# Minibinder edits against a Sphingomonas DUF6894 protein

Target, from a Sphingomonas DUF6894 domain-containing protein: MPRWYFHLYQAGDLLLDPEGVEIADLAEVRTRAVAWARDIIAADARNGALYLDTRLCVADDRGATVLDIAFADAIAVVPGRDTVA

Starting binder, 77 residues: SEEEYLEELVKEFKEAVENGDKKAAKKLFRAIVKQYAKIKGIPQDTEIALIRLRFMRAVKRGDKEGMLEALEELLAQ

In silico complex, binder last:
């Protein structure tokens, strides 16, 4: 089963995934990568912050980047309706 | 036993976190993941991989509470 590496980039800093995860195909990898980005965003939000300039980059066994998911693209920020003047 | 070894790793990990010893905490967390997977006969699946990512972020930030939370999440698997 192919192995994929989920690296996290934040503010120019790299957090490298040394272990990787075996996932059957790229479509499943994309689904999981989006879910993981959202889980990390949720954890950050519980601590009072959003770091939407973060990217989750997935590499294959050869080190080639196959997906690059910006946290800003993993969620939708729906503005509140501010109606009070 | 395998479980007793895991308990020793957890104890050492908690001490390393409390002492601010990032190198030891990272080494011990990795050992705990391996020992836990051995005991459970489980995959290094997507849930554990996410937990590893969150632990490493906590280490980078010096977030001791986050490091301990990652351990608790791992052991709840």
């Amino acid at each position: 089963m192919p192995r994929w590496y989920f690296h996290l980039y934040q503010a120019g800093d790299l957090l490298l995934d040394p272990e990787g995860v075996e996932i059957a195909d790229l479509a499943e990898v994309r689904t999981r990568a989006v879910a993981w980005a959202r889980d990390i965003i949720a954890a950050d939000a519980r601590n009072g912050a959003l770091y939407l300039d973060t990217r989750l980059c997935v590499a294959d066994d050869r080190g080639a980047t196959v997906l690059d998911i910006a946290f800003a693209d993993a969620i939708a920020v729906v503005p509140g309706r501010d109606t009070v003047a | 036993s395998e479980e007793e070894y895991l308990e020793e790793l957890v104890k050492e990990f908690k001490e390393a976190v409390e002492n601010g010893d990032k190198k030891a905490a990272k080494k011990l967390f990795r050992a705990i993941v391996k020992q836990y997977a051995k005991i459970k006969g489980i995959p290094q699946d997507t849930e554990i991989a996410l937990i590893r990512l969150r632990f490493m972020r906590a280490v980078k930030r010096g977030d001791k509470e986050g490091m301990l939370e990652a351990l608790e999440e791992l052991l709840a698997q």

The site spanned a target helix carrying W36, I40 and D44, strands carrying L8, Q10 and L15, and nearby loops. The binder met it mainly through helix 3. Every structure and binding outcome here was computed, not measured. Each mutant was compared with its parent, the best design up to that point.

## R30K/R52F/R57E

Introducing R30K/R52F/R57E gave looser predicted binding. No reliable pose emerged. In the parent, these arginines had formed salt bridges with target E19, D17 and D44, respectively. Placing glutamate near D44 may have been especially costly, though no edit was tested alone.

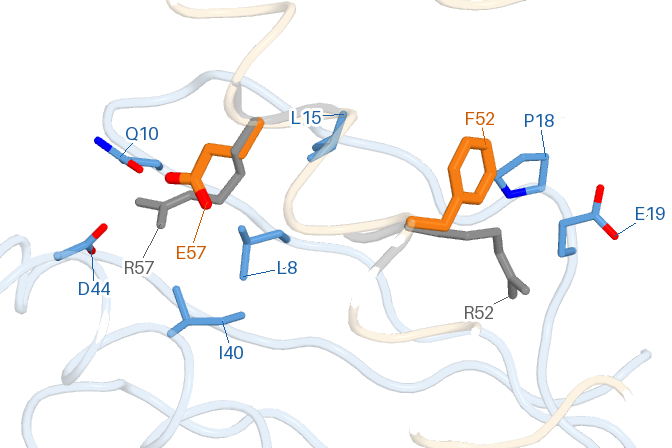
R57E and R52F laid onto the parent's pose near target E19 and D44, with old side chains gray, new ones orange and target residues blue. Throughout, dashed lines are the polar contacts of just the one model drawn; only those that persist from model to model count as bonds in the text.

## L50V/R52L/R57A

The L50V/R52L/R57A mutant looked like a step backward in the predictions. It could not be placed with confidence. Binder L50 had rested on target W36 and D39, and neither leucine at 52 nor alanine at 57 could reproduce the arginines' polar bonds.

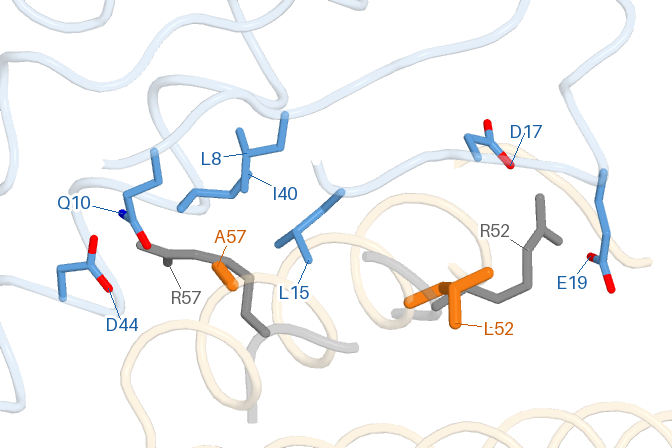
R57A and R52L near target Q10, D17, E19 and D44.

## T46P/M56V/R57H

The T46P/M56V/R57H variant was predicted to bind more avidly than the parent. Proline gave up threonine's hydrogen bond to target R32 but packed against V21, R32 and W36, plausibly suiting the start of helix 3. Histidine hydrogen-bonded to target Q10 and D44 and lay against I40, replacing arginine's salt bridge. Valine only grazed target L15, where methionine had packed. The credit could not be divided, and all three edits were carried forward.

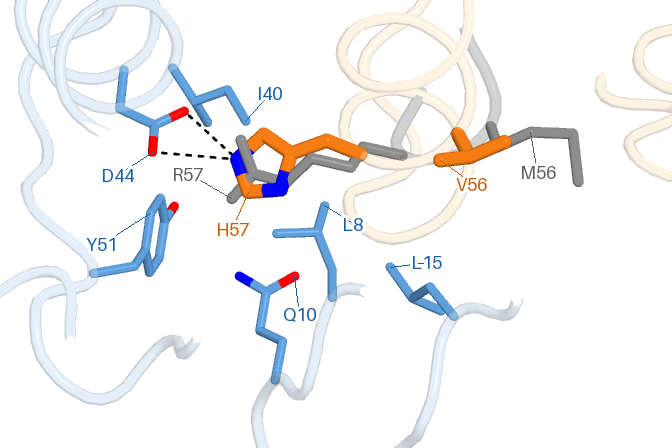
R57H and M56V near target Q10, L15, I40 and D44.

## R52N/L53M/K60A

With R52N/L53M/K60A, modelled binding loosened. There was no dependable pose. The edits removed binder R52's salt bridge to target D17 and K60's to D13, and reshaped L53, which had sat against target L8, W36 and L56. Any of these could have mattered.

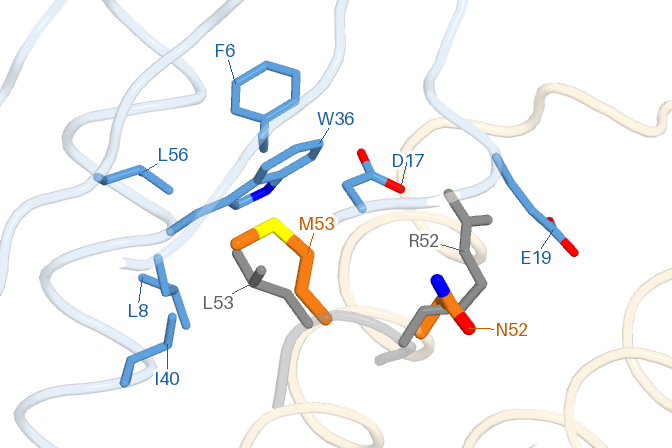
L53M and R52N near target L8, D17, W36 and L56.

## R61V

R61V looked like a large improvement in the model. Arginine had paired with target D44 and packed on Y51; valine packed on Q10 and Y51. Binder D63 and E65 gained contact with target N47, although D63 also came near the like-charged D44. Binder R54 lost its salt bridge to target D39, and H57 its hydrogen bond to Q10. A compact side chain may have let this end of the binder settle closer, outweighing those losses. The edit was kept.

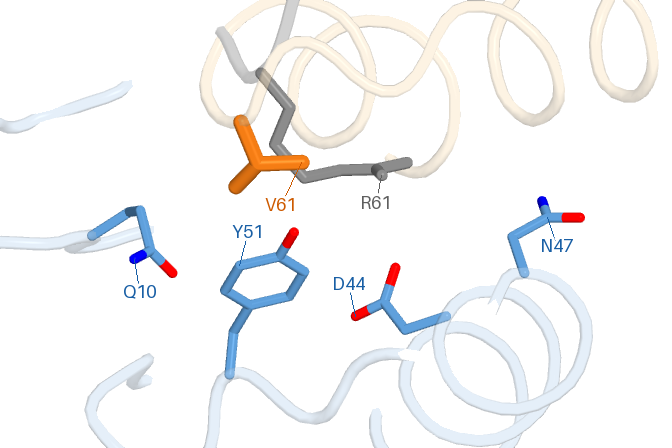
R61V near target Q10, D44, N47 and Y51.

## A49G/H57R/V61M

The A49G/H57R/V61M variant was expected to bind far less avidly than the parent. Glycine nearly lost alanine's contact with target V21 and W36, and methionine kept Y51 but not Q10. Binder P46 also slipped off target W36. Arginine restored the salt bridge with target D44, but that did not rescue the combination.

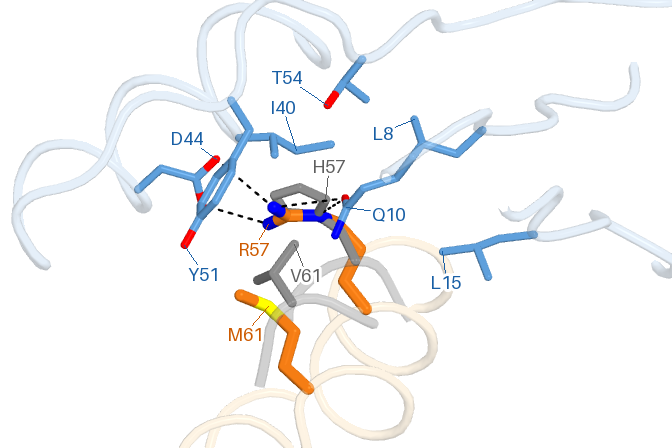
H57R and V61M near target Q10, I40, D44 and Y51.

## P46L/A49L/E73P

Introducing P46L/A49L/E73P loosened predicted binding sharply. The leucines at 46 and 49 reached further, to target I23 and F6 respectively, but binder R52 lost E19 and the G20 backbone, and L53 lost W36. The added bulk may have displaced helix 3. Proline at 73, where glutamate had only brushed target R46, may also have disturbed helix 4.

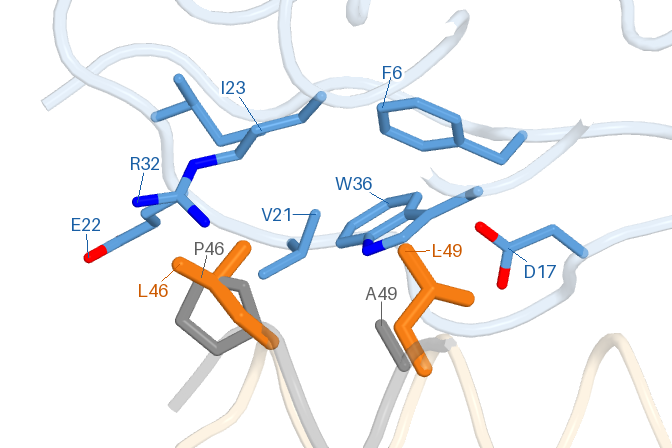
P46L and A49L near target F6, V21, I23 and W36.

## A49L/L53D/E69D

Computationally, the A49L/L53D/E69D mutant looked like a big step backward. No trustworthy pose was found. Binder L53 had packed against target F6, L8 and W36, a nonpolar patch where burying aspartate would probably be expensive. The mutant also enlarged binder A49 and shortened E69, which had hydrogen-bonded to target N47.

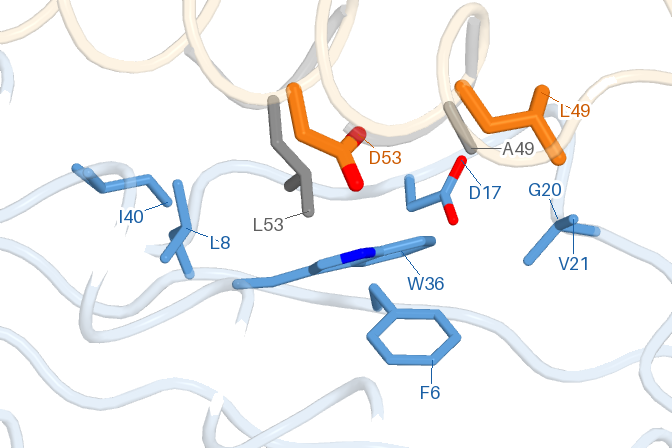
L53D and A49L laid onto the parent's pose near target F6, L8, V21 and W36.

## I32V/V61I/E69K

The I32V/V61I/E69K variant was predicted to bind less avidly than the parent. Isoleucine at 61 kept target Y51 but lost Q10. Lysine dropped glutamate's hydrogen bond to target N47, and binder D63 stopped packing there too. These losses may have outweighed binder L53's new contacts with target I40 and L56. Binder position 32 had no stable contact either way.

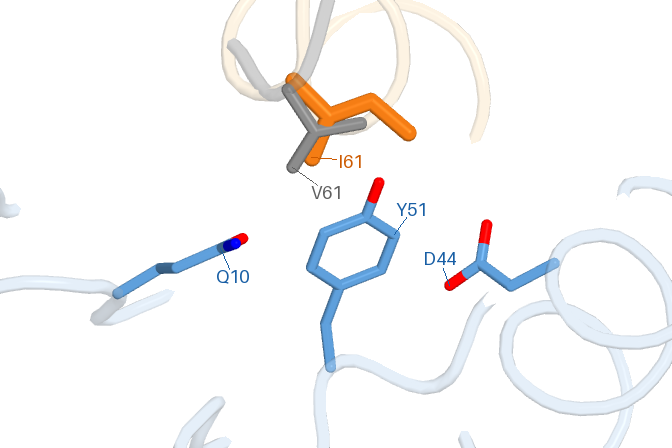
V61I near target Q10, D44 and Y51.

## R52Y/L53N/E69D

With R52Y/L53N/E69D, computed binding became much looser. The complex had no convincing pose. Binder R52 had lain along target E19 and hydrogen-bonded to the G20 backbone, a geometry tyrosine would struggle to copy. Asparagine put a polar group into L53's nonpolar seat, and binder E69 was again shortened.

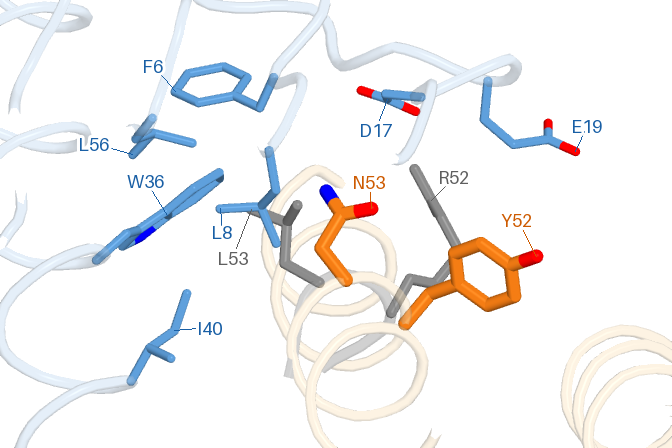
L53N and R52Y laid onto the parent's pose near target F6, L8, E19 and W36.

## Y36H/L50G/D63N

The Y36H/L50G/D63N mutant looked like an improvement in the predictions. Asparagine removed the negative charge beside target D44 and hydrogen-bonded to the A43 backbone, while still packing on N47. Glycine gave up most of leucine's contact with target W36 and D39, perhaps making room, since binder L53 gained target I40 and L56. Binder Q44 bonded to the target's G20 backbone, while E65 and E69 left N47. Binder position 36 made no lasting contact. The three edits, none tested separately, were carried forward.

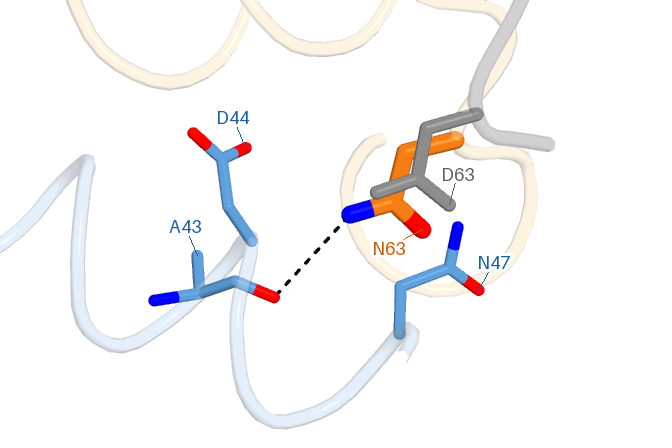
D63N near target A43, D44 and N47.

## A49I/G50A/E69D

The A49I/G50A/E69D variant was expected to bind much less avidly than the parent. Isoleucine touched target V21 and W36, as alanine had, and the new methyl at 50 packed on W36. However, binder R52 traded the target's G20 backbone for D17, L53 lost I40, and V61 lost Q10, suggesting that the bulk shifted the helix. Aspartate at 69 also lost glutamate's salt bridge to target R46.

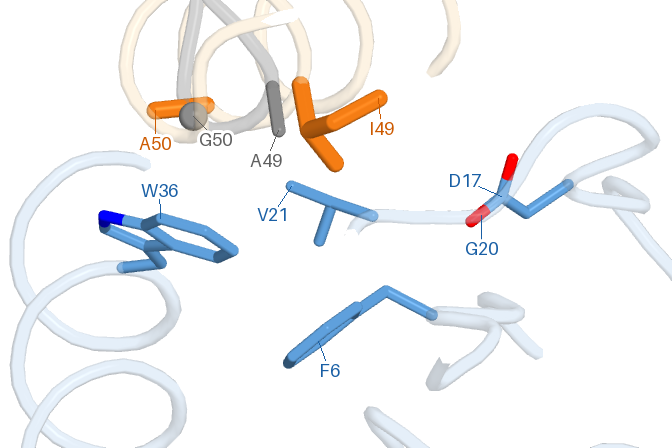
A49I and G50A near target F6, V21 and W36.

## D45M/V56L/N63T

Introducing D45M/V56L/N63T gave far looser modelled binding. Threonine stayed against target N47 but lacked asparagine's bond to the A43 backbone. Leucine only skimmed target L15 and L16, whereas valine had packed on L15 in this parent. Methionine lost aspartate's faint contact with target V21, and binder L53 lost target I40 and L56. Together these suggested a poorer fit.

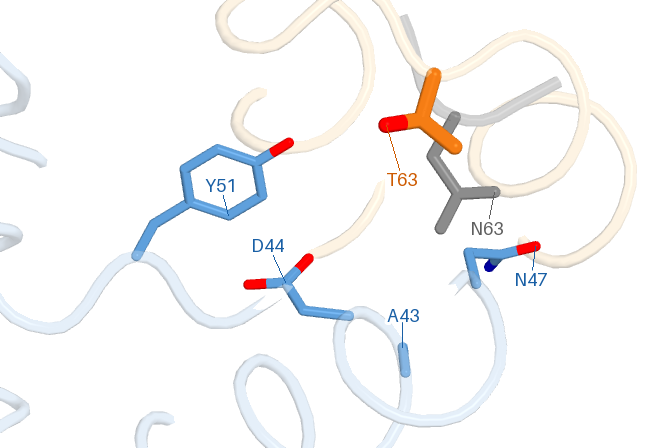
N63T near target A43, D44 and N47.

## K26R

In the model, K26R looked like a wash. Neither side chain at this helix 2 position held a target contact, and the charge was unchanged. Binder Q44's bond to the target's G20 backbone disappeared at no evident cost. The parent was retained.

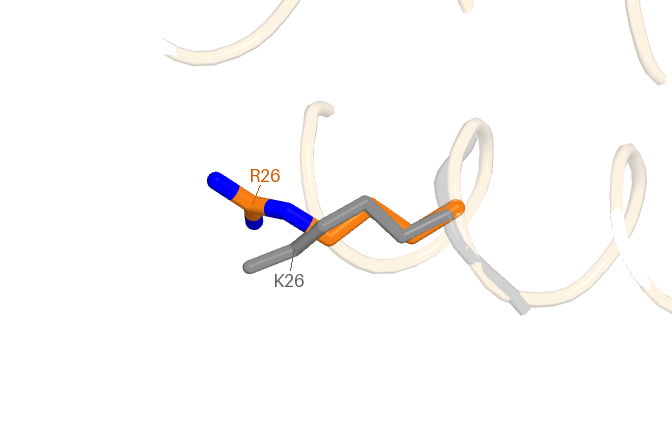
K26R, with no target residue close enough to be drawn.

## K60L

The K60L variant was predicted to bind far less avidly than the parent. Leucine kept lysine's packing on target Q10, D13 and L15 and added L8 and Y9, but could not form the salt bridge to D13. Binder L53 also lost target I40 and L56. This lone edit suggested that the charge pair, and perhaps the alignment it maintained, mattered more than extra nonpolar contact.

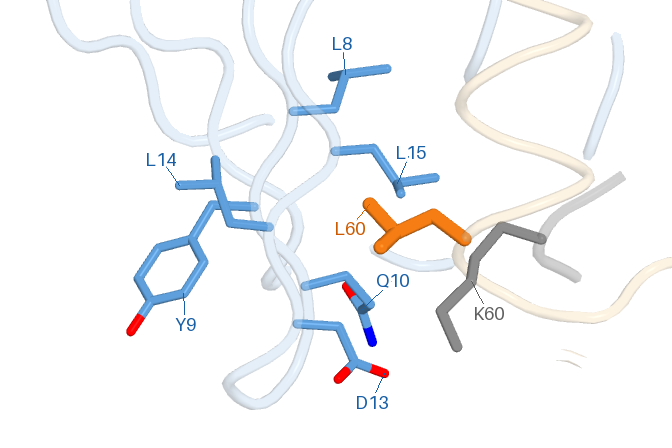
K60L near target L8, Y9, Q10, D13 and L15.

## P46F/R52G/V61M

With P46F/R52G/V61M, predicted binding loosened greatly. Phenylalanine lay against target I23 and R32, leaving proline's contacts with V21 and W36. Glycine lost arginine's hold on target E19 and G20. Methionine kept valine's partners, target Q10 and Y51, but binder N63 lost its bond to the A43 backbone. Both ends of the interface appeared to suffer.

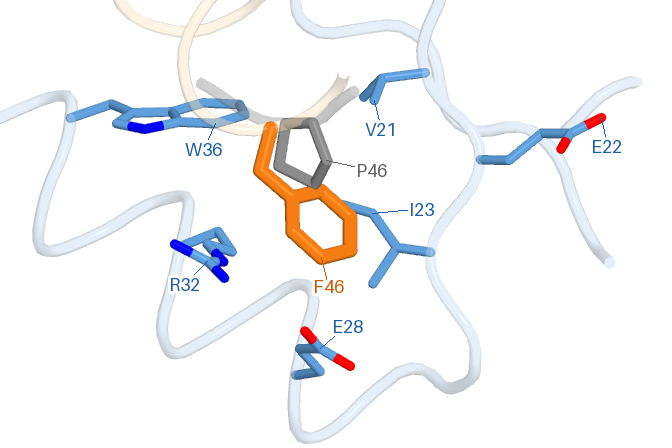
P46F near target V21, I23, R32 and W36.

## G50L/H57R/K60Y

The G50L/H57R/K60Y mutant looked like a major step backward computationally. Leucine regained target W36 and D39, and arginine formed a salt bridge with D44 and hydrogen bonds to Q10 and T54. Tyrosine, however, replaced lysine's salt bridge to target D13 with a hydrogen bond, and binder L53 lost target L56. The lost charge pair may have contributed, as with K60L, but the contacts did not fully explain the drop.

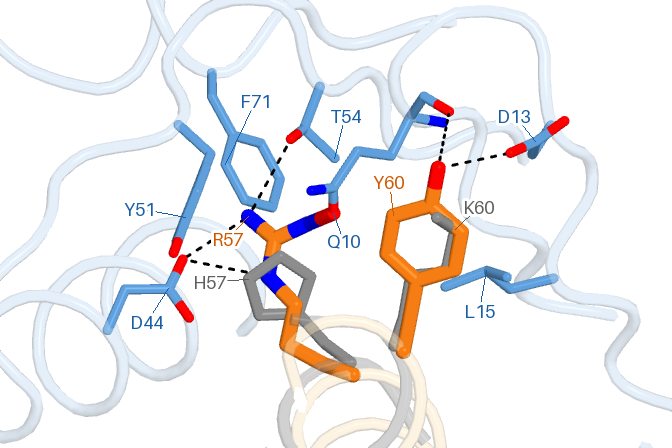
H57R and K60Y near target Q10, D13, D44 and T54.

## R54K

The R54K variant was expected to bind about as well as the parent. Lysine lost arginine's packing on target D39 and I40 and sat near the like-charged R46, while binder Q44 switched its hydrogen bond from target G20 to R3. The contacts did not show why this cost so little. The parent was retained.

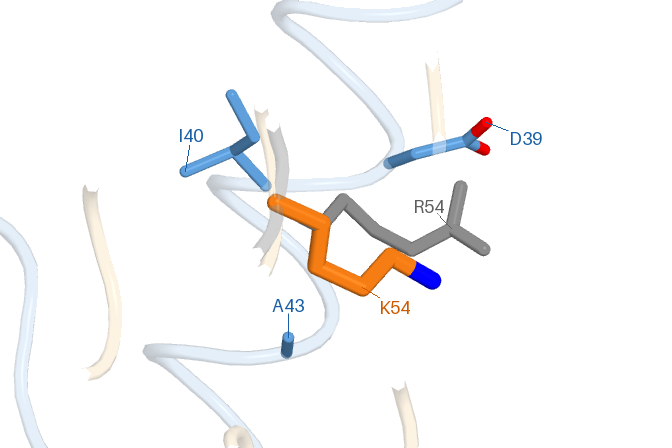
R54K near target D39, I40 and A43.

## Final design

The best design carried Y36H/T46P/L50G/M56V/R57H/R61V/D63N. It had a confidently modelled interface and was predicted to bind far better than the starting binder.

Final sequence: SEEEYLEELVKEFKEAVENGDKKAAKKLFRAIVKQHAKIKGIPQDPEIAGIRLRFVHAVKVGNKEGMLEALEELLAQ

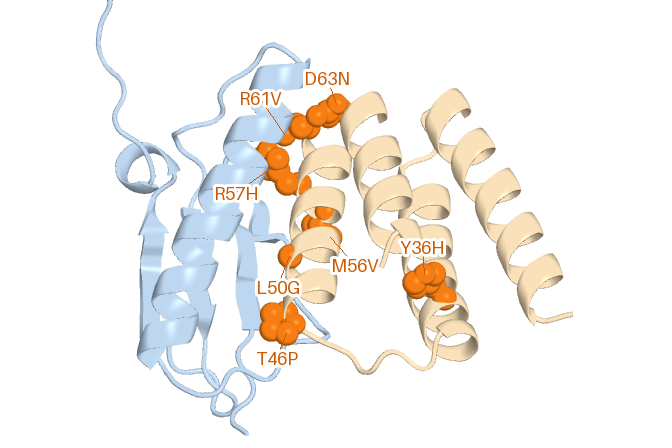
The final complex, with the target pale blue, the binder pale orange and side chains that differ from the start as orange spheres.

## What the target wanted

The predictions favored a close-fitting helix 3, with binder L53 on the nonpolar patch of target F6, L8, W36, I40 and L56. Around it they favored compact side chains: binder P46, A49 and G50 facing target W36, V56 on L15, and V61 on Q10 and Y51.

At the polar edges, the models favored binder K60 paired with target D13, R52 along E19 and the G20 backbone, H57 bonded to D44, neutral N63 at the A43 backbone, and E69 paired with R46. Single edits supported only V61 and K60; the other preferences were inferred from combinations. Binder positions 26 and 54 tolerated lysine or arginine.

The predictions argued against polar residues at binder position 53, bulk at 49, a return to arginine at 57, longer side chains at 61, and replacing R52 or K60. Added contacts repeatedly failed to help when they came with losses elsewhere along the helix.